Q: A leucine sits between a phenylalanine and an arginine in a helix of the target, a type II toxin-antitoxin system PemK/MazF family toxin from Chloroflexota. How do mutations fare in a nanobody modelled against this site?

Target: MLERGDIVLARFPFTDRTGTKVRPVLILAEVPGPHRDFLVMFISSQLKQALAGINVILDTAHPAFLRTGLKTASVFKVAKVASLSESLIVGPIGQLDDEMFQVLIGRLVHLLQTGQLPTAD

Starting nanobody: QVQLVESGGGLVQAGGSLRLSCAASGITVSNHNVGWYRQAPGKERELVAGILVVYGSIYYADSVKGRFTISRDNAKNTVYLQMNSLKPEDTAVYYCAAAHRFIRGDSYWGQGTQVTVSS

Predicted structure:
């Protein structure tokens, strides 16, 4: 059963010659309703895409990095959230530690409540 | 119930080699992301090498690439770290770690094995 804090691979339609690619996303919540949809946060390996003050980098020095199942240091893109059908989820690869999950949630909530990036943290 | 037991640490001269072993019981290493962390005195713990289940890929820290090799023997339920061309900065306690890709919970950790590289 997928739960908050799980890191999963999800399918995204792709038009290149390799076909559909799978990418890691973070499960934020199950969406209430008759269908199993999940609110997810996107994860990128392109660390230069991090914006100061909102996105969070998880690097390989972190003691919980191995638990995430991620291949390399990654950026959690706090403002890039989507609702995905369960049918697009390939499967879990790991989990984010609770402390970092709460940091990400706090930043997202701040953005939603104020419309502004967090001040210097 | 779950045990990770490291062995193979010790004192070695710079330029030498050691092979660390991590024998697992209570889990099946092929179902886990497995790897080696190290922690030197006064420094943060860092991931040195790992085998990722879903990707089937191997991670190495930049500081050990070309010198260290991680492997596993599924029949013996054991993870290895071959450490060659050892340097004094490799001196640390080395910990075996495992995390299941599906089952929620904290990672499993060994008790650690000391590696000391003298100049």
């Amino acid at each position: 059963m997928l739960e908050r804090g799980d890191i999963v691979l999800a399918r995204f339609p792709f038009t290149d010659r390799t076909g559909t690619k799978v990418r890691p996303v973070l499960i934020l919540a199950e969406v209430p309703g008759p269908h199993r949809d999940f609110l997810v946060m996107f994860i990128s390996s392109q660390l230069k895409q991090a914006l100061a003050g909102i996105n969070v980098i998880l690097d390989t020095a972190h003691p919980a990095f191995l638990r995430t199942g991620l291949k390399t240091a990654s950026v959690f893109k706090v403002a890039k959230v989507a609702s995905l059908s369960e049918s697009l989820i390939v499967g879990p690869i790991g989990q984010l530690d609770d402390e970092m999950f709460q940091v990400l949630i706090g930043r997202l909530v701040h953005l939603l409540q104020t419309g502004q990036l967090p001040t210097a943290d | 119930q779950v045990q990770l037991v490291e062995s193979g640490g010790g004192l070695v001269q710079a330029g030498g080699s050691l092979r660390l072993s991590c024998a697992a019981s209570g889990i099946t290493v092929s179902n886990h992301n497995v790897g080696w962390y190290r922690q030197a005195p006064g420094k943060e713990r860092e991931l040195v090498a790992g085998i990722l289940v879903v990707y089937g890929s191997i991670y190495y820290a930049d500081s050990v690439k070309g010198r260290f090799t991680i492997s596993r023997d599924n029949a013996k339920n054991t993870v290895y770290l071959q450490m060659n061309s050892l340097k004094p900065e490799d001196t640390a306690v080395y910990y075996c770690a495992a995390a299941h890709r599906f089952i929620r919970g904290d990672s499993y950790w060994g008790q650690g094995t000391q590696v000391t590289v003298s100049s």

A: None of these binders has been made or assayed, so every structure and binding effect is a prediction. Mutations are all in the nanobody, and each candidate is compared with the baseline, the best design so far. Numbering is sequential along each chain.

Q: What does G35→F + Y55→R do, in CDR1 and CDR2?

A: Predicted binding is reduced. G35 grazes target L66, and Y55 lies against target L9 and K71. The candidate cannot be placed reliably. Phenylalanine may crowd the leucine, or arginine may repel the lysine, but the effects cannot be separated.

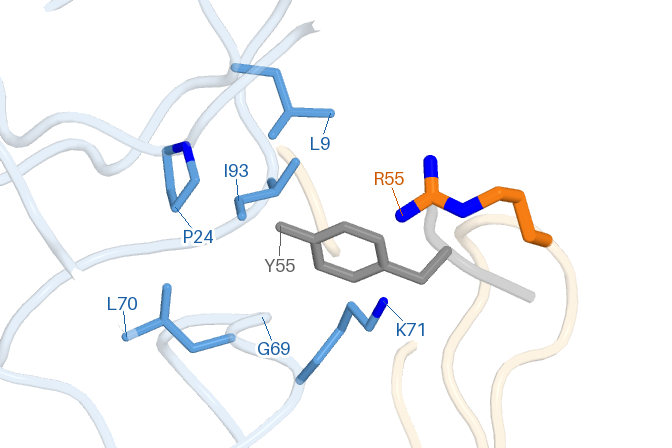
Y55→R is overlaid on the baseline pose near target L9, K71 and I93, with the old side chain gray, the new one orange and target residues blue. In every panel, a dashed line is a polar contact in that particular model; the text follows the consensus of the predictions, so the two can differ.

Q: And D106→V in CDR3?

A: Predicted binding is unchanged. D106 forms a salt bridge with target R67, which valine only brushes. That charge pair apparently contributes little, and the baseline keeps D106.

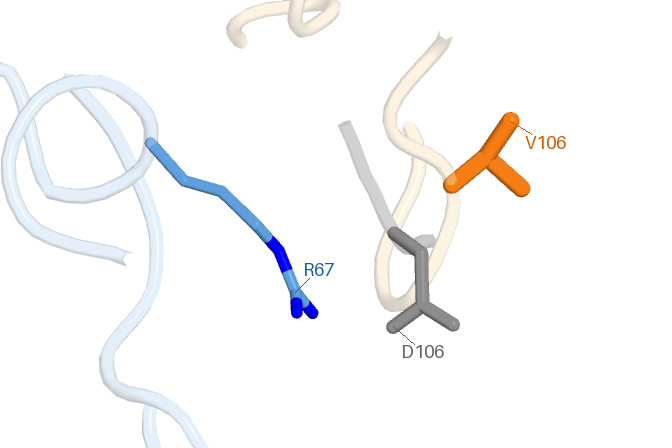
D106→V is shown beside target R67.

Q: What about its neighbour, G105→L?

A: This is expected to hurt. The G105 backbone hydrogen-bonds to target R67, and with leucine the pose becomes uncertain. The loop may need glycine's small size or backbone freedom.

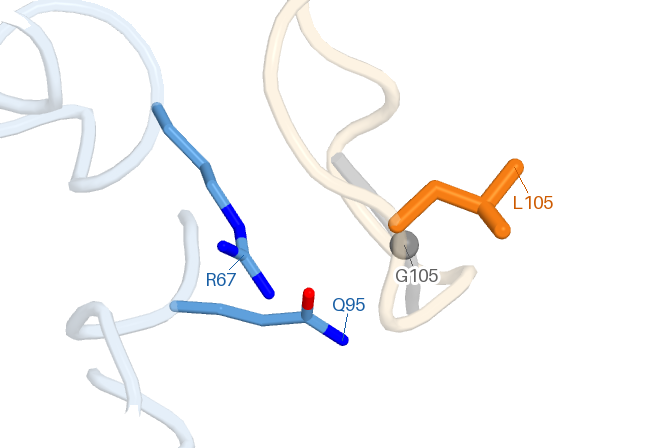
G105→L is shown with target R67 and Q95.

Q: Does S107→T, further along CDR3, matter?

A: It is level by the score. Both residues make only glancing contact with target R67, so the extra methyl group seems to have little to do. Serine stays.

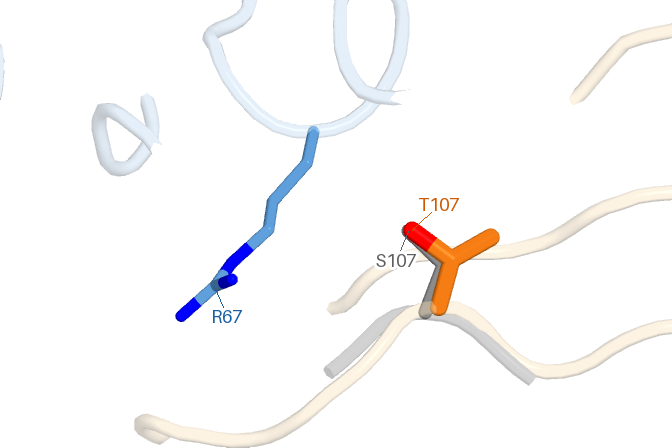
S107→T is shown near target R67.

Q: How does R101→S + R104→Y + G105→A fare in CDR3?

A: It is predicted to bind worse, and its placement is unreliable. In the baseline, R101 rests on target I93, and R104 forms salt bridges with target E3 and D6 and a hydrogen bond to the target R4 backbone. Tyrosine cannot replace that charge, a plausible cost, although the changes at 101 and 105 may share the blame.

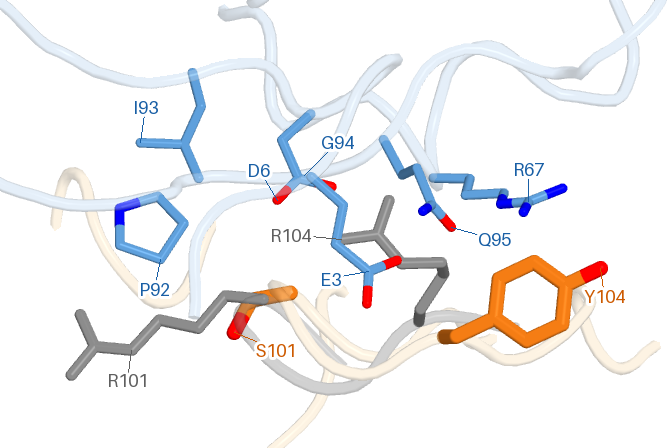
R104→Y and R101→S are shown with target E3, D6, I93 and Q95.

Q: What about Y55→F in CDR2 + H100→R in CDR3?

A: The pair is inferior by the score, with no dependable pose. Phenylalanine keeps the ring that meets target L9 and K71 but drops its hydroxyl, while H100 has no persistent target contact to lose. These contacts do not explain the result.

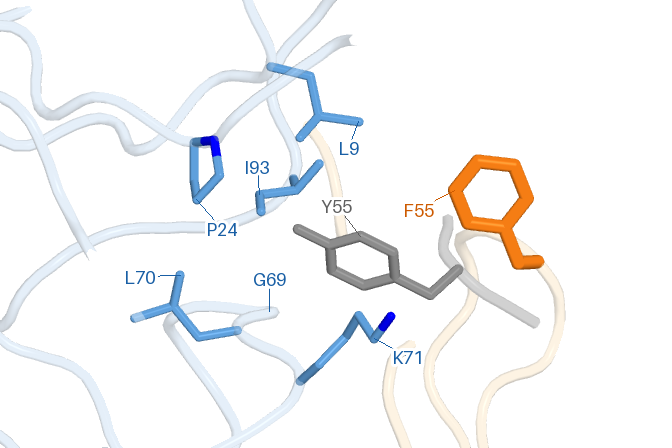
Y55→F is overlaid on the baseline pose near target L9, K71 and I93.

Q: And R101→K alone?

A: Predicted binding is improved, making this the baseline. Arginine leans on target I93, whereas lysine lightly skims target P92 through Q95. Framework L47 gains contact with target T60, while the binder's Y59 loses its hydrogen bond to that threonine. The slimmer side chain may let the nanobody settle differently.

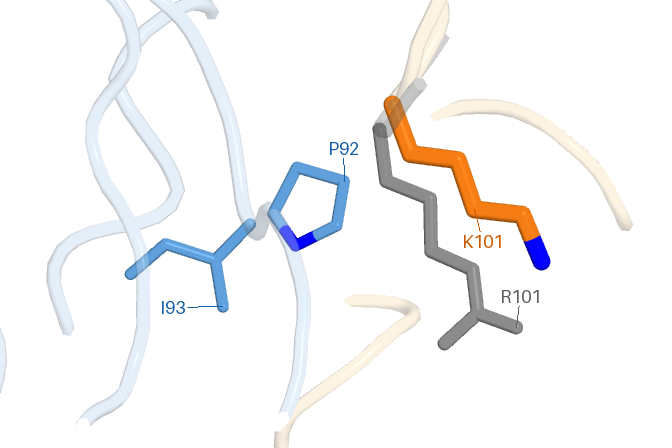
R101→K is shown with target P92 and I93.

Q: What does L52→N in CDR2 + A99→V in CDR3 do?

A: It is predicted to bind far worse. L52 sits against target K71 and A99 against target R67. One position turns polar and the other grows, but without a trustworthy pose the cause is unclear. The baseline holds.

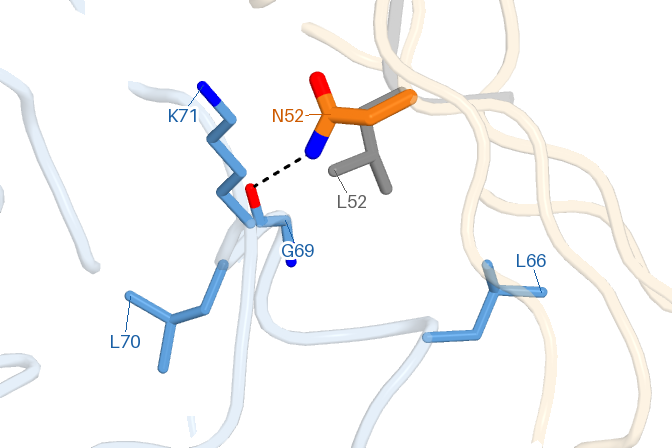
L52→N is shown with target L66, G69, L70 and K71.

Q: How about I103→Y + R104→S in CDR3?

A: This is expected to hurt badly, and the pose is unresolved. I103 only skims target Q95, but R104 pairs with target E3 and D6 and here hydrogen-bonds to the target M1 backbone. Serine has neither the reach nor the charge. Losing arginine is the likelier cause, though neither mutation is isolated.

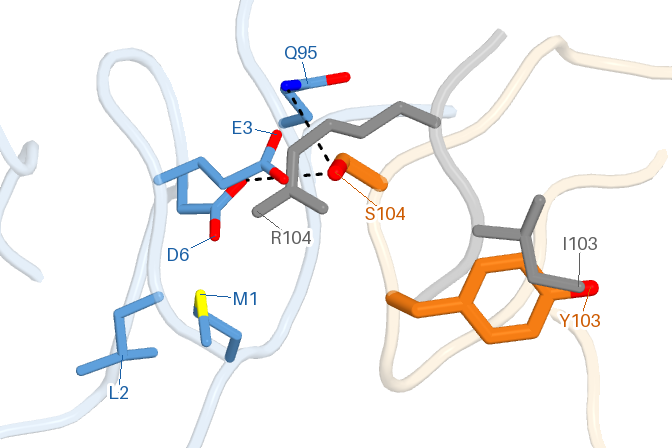
R104→S and I103→Y are shown with target M1, E3, D6 and Q95.

Q: What happens with L52→N + K101→P + F102→V, across CDR2 and CDR3?

A: The trio is superior by the score and becomes the baseline. N52 trades leucine's contact with target K71 for a hydrogen bond to the target G69 backbone. Where lysine only skimmed, P101 nestles against target I93, and its backbone hydrogen-bonds to target G94 and Q95. V102 keeps phenylalanine's contact with target P92.

Elsewhere, the binder's Y59 regains its bond to target T60, while L47 leaves that threonine and Y37 loses a bond to the target H62 backbone. Proline may brace CDR3 along the target strand, but the credit belongs to the group.

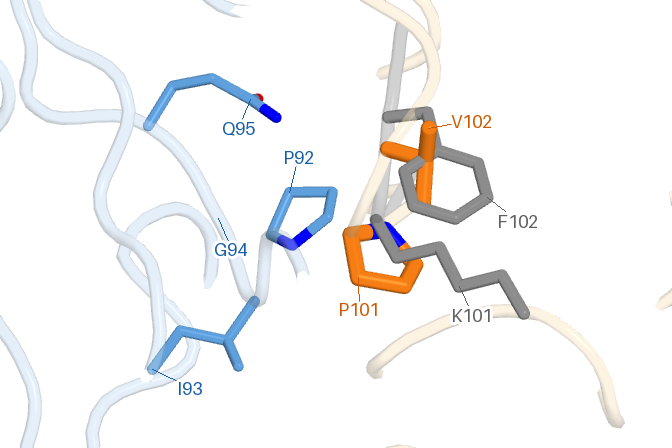
K101→P and F102→V are shown along target P92, I93, G94 and Q95.

Q: And Y55→W + A99→D + P101→S, in the same loops?

A: Predicted binding is sharply reduced, with no credible placement. Y55 contacts target K71, A99 target R67, and P101 the target strand from I93 to Q95. Aspartate could in principle pair with the arginine, but any benefit seems outweighed, perhaps by its burial, tryptophan's bulk or the loss of proline's rigidity.

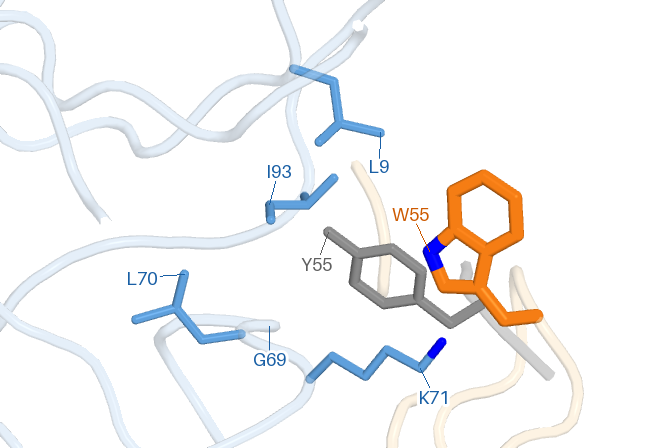
Y55→W is overlaid on the baseline pose near target L9, K71 and I93.

Q: What of V34→M + V53→A + A99→V, one in each CDR?

A: The set is expected to help and is carried forward. V99 reaches target L66 as well as R67, plausibly adding hydrophobic burial. M34, like valine, just grazes target L66, and position 53 has no lasting contact either way.

The binder's L47 now meets target A61 and L66 and forms a backbone hydrogen bond with the former, while Y37 and Y59 lose bonds to target L66 and T60, respectively. N52 and V99 now coexist despite their earlier poor showing together, so their effect apparently depends on the surrounding sequence.

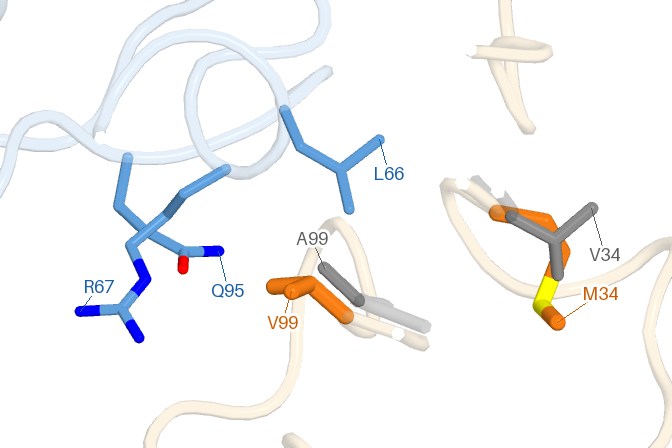
A99→V and V34→M are shown with target L66, R67 and Q95.

Q: What about A97→N at the base of CDR3?

A: It is predicted to bind worse. Asparagine presses on target L66, which alanine only brushes, but the binder's L47 and A61 both lose hold of target A61. A larger, polar group beside the leucine may push the framework away.

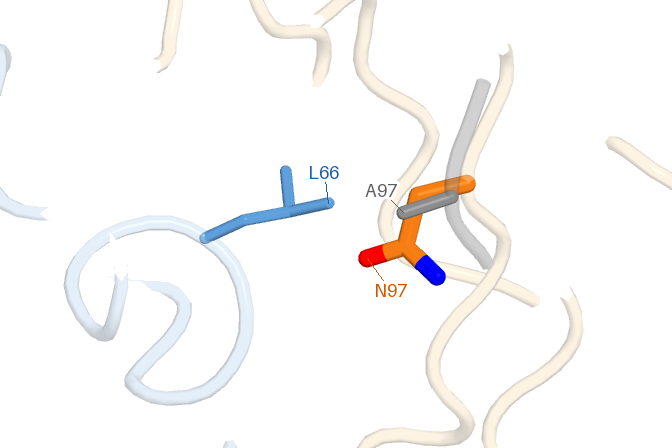
A97→N is shown beside target L66.

Q: And V54→P in CDR2?

A: Predicted binding is reduced. Both residues contact target I93, but the surroundings shift. The binder's S57 and Y59 take up target K71 as Y55 loses it, and G105 gains a bond to target R67. Meanwhile P101 loses its backbone bond to target G94, and the two chains' A61 residues separate. Proline may distort CDR2, so valine stays.

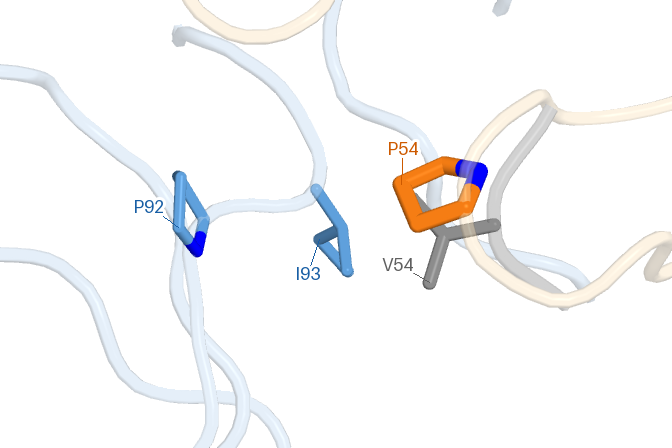
V54→P is shown with target P92 and I93.

Q: How does H32→Y in CDR1 + I58→T in CDR2 fare?

A: It is predicted to bind better and becomes the baseline. Position 32 has no stable target contact before or after, and T58 merely brushes target K71, which isoleucine does not steadily reach. The binder's N52 and Y59 now lie against that lysine, with N52 less snug against target G69. The benefit may be indirect, through loop shape.

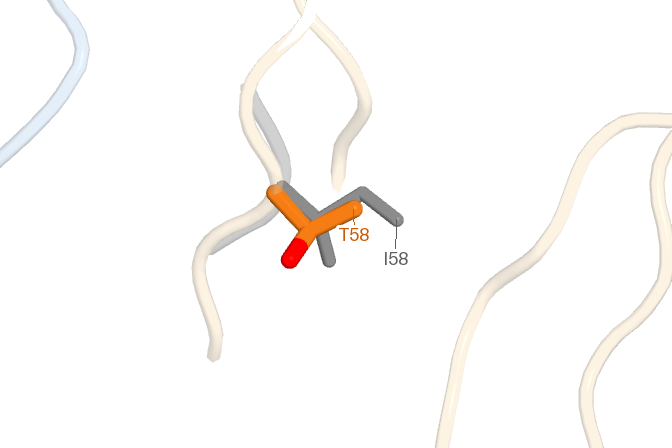
I58→T is shown, with no target residue close enough to draw.

Q: What does D106→G do in CDR3?

A: Predicted binding is about the same. In this baseline D106 has no regular target contact, and glycine makes none either. Aspartate is retained.

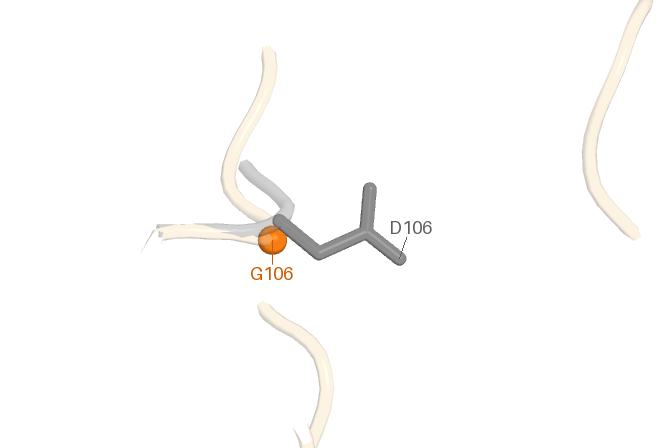
D106→G is shown, with no target residue close enough to draw.

Q: Which design is best overall?

A: The one carrying H32→Y + V34→M + L52→N + V53→A + I58→T + A99→V + R101→P + F102→V. It is predicted to bind far better than the start, with a confidently modelled interface.

Final nanobody: QVQLVESGGGLVQAGGSLRLSCAASGITVSNYNMGWYRQAPGKERELVAGINAVYGSTYYADSVKGRFTISRDNAKNTVYLQMNSLKPEDTAVYYCAAVHPVIRGDSYWGQGTQVTVSS

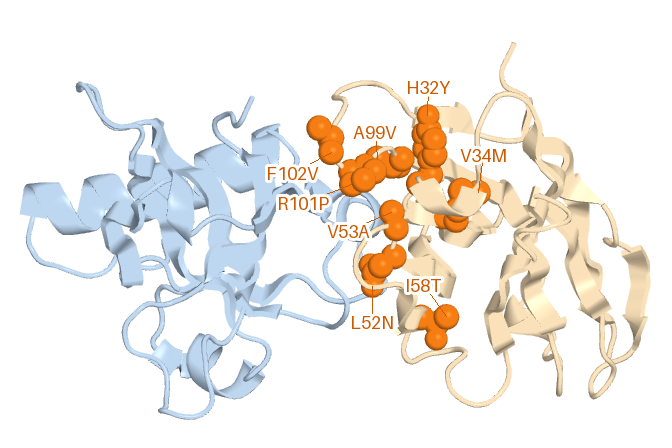
The whole final complex is shown with the target pale blue, the binder pale orange and side chains that differ from the start as orange spheres.

Q: What does this target want from a binder?

A: The predictions favor surrounding target L66 with hydrophobic and aromatic groups from the binder's Y37, L47 and V99, while N33 hydrogen-bonds to its backbone. Along the target strand from P92 to Q95, they favor compact nonpolar residues, the binder's V54, P101 and V102, supported by backbone hydrogen bonds.

Near target K71, the favored arrangement has tyrosines at binder positions 55 and 59, with N52 bonding to the backbone of target G69 and L70. Target E3 and D6 appear to want the long, positive side chain of the binder's R104. Binder positions 106 and 107 tolerate the changes tried.

The predictions disfavor asparagine at 97, proline at 54 and leucine at 105. Replacing Y55 or R104, or enlarging G35, also looks risky, although those mutations appear only in combinations.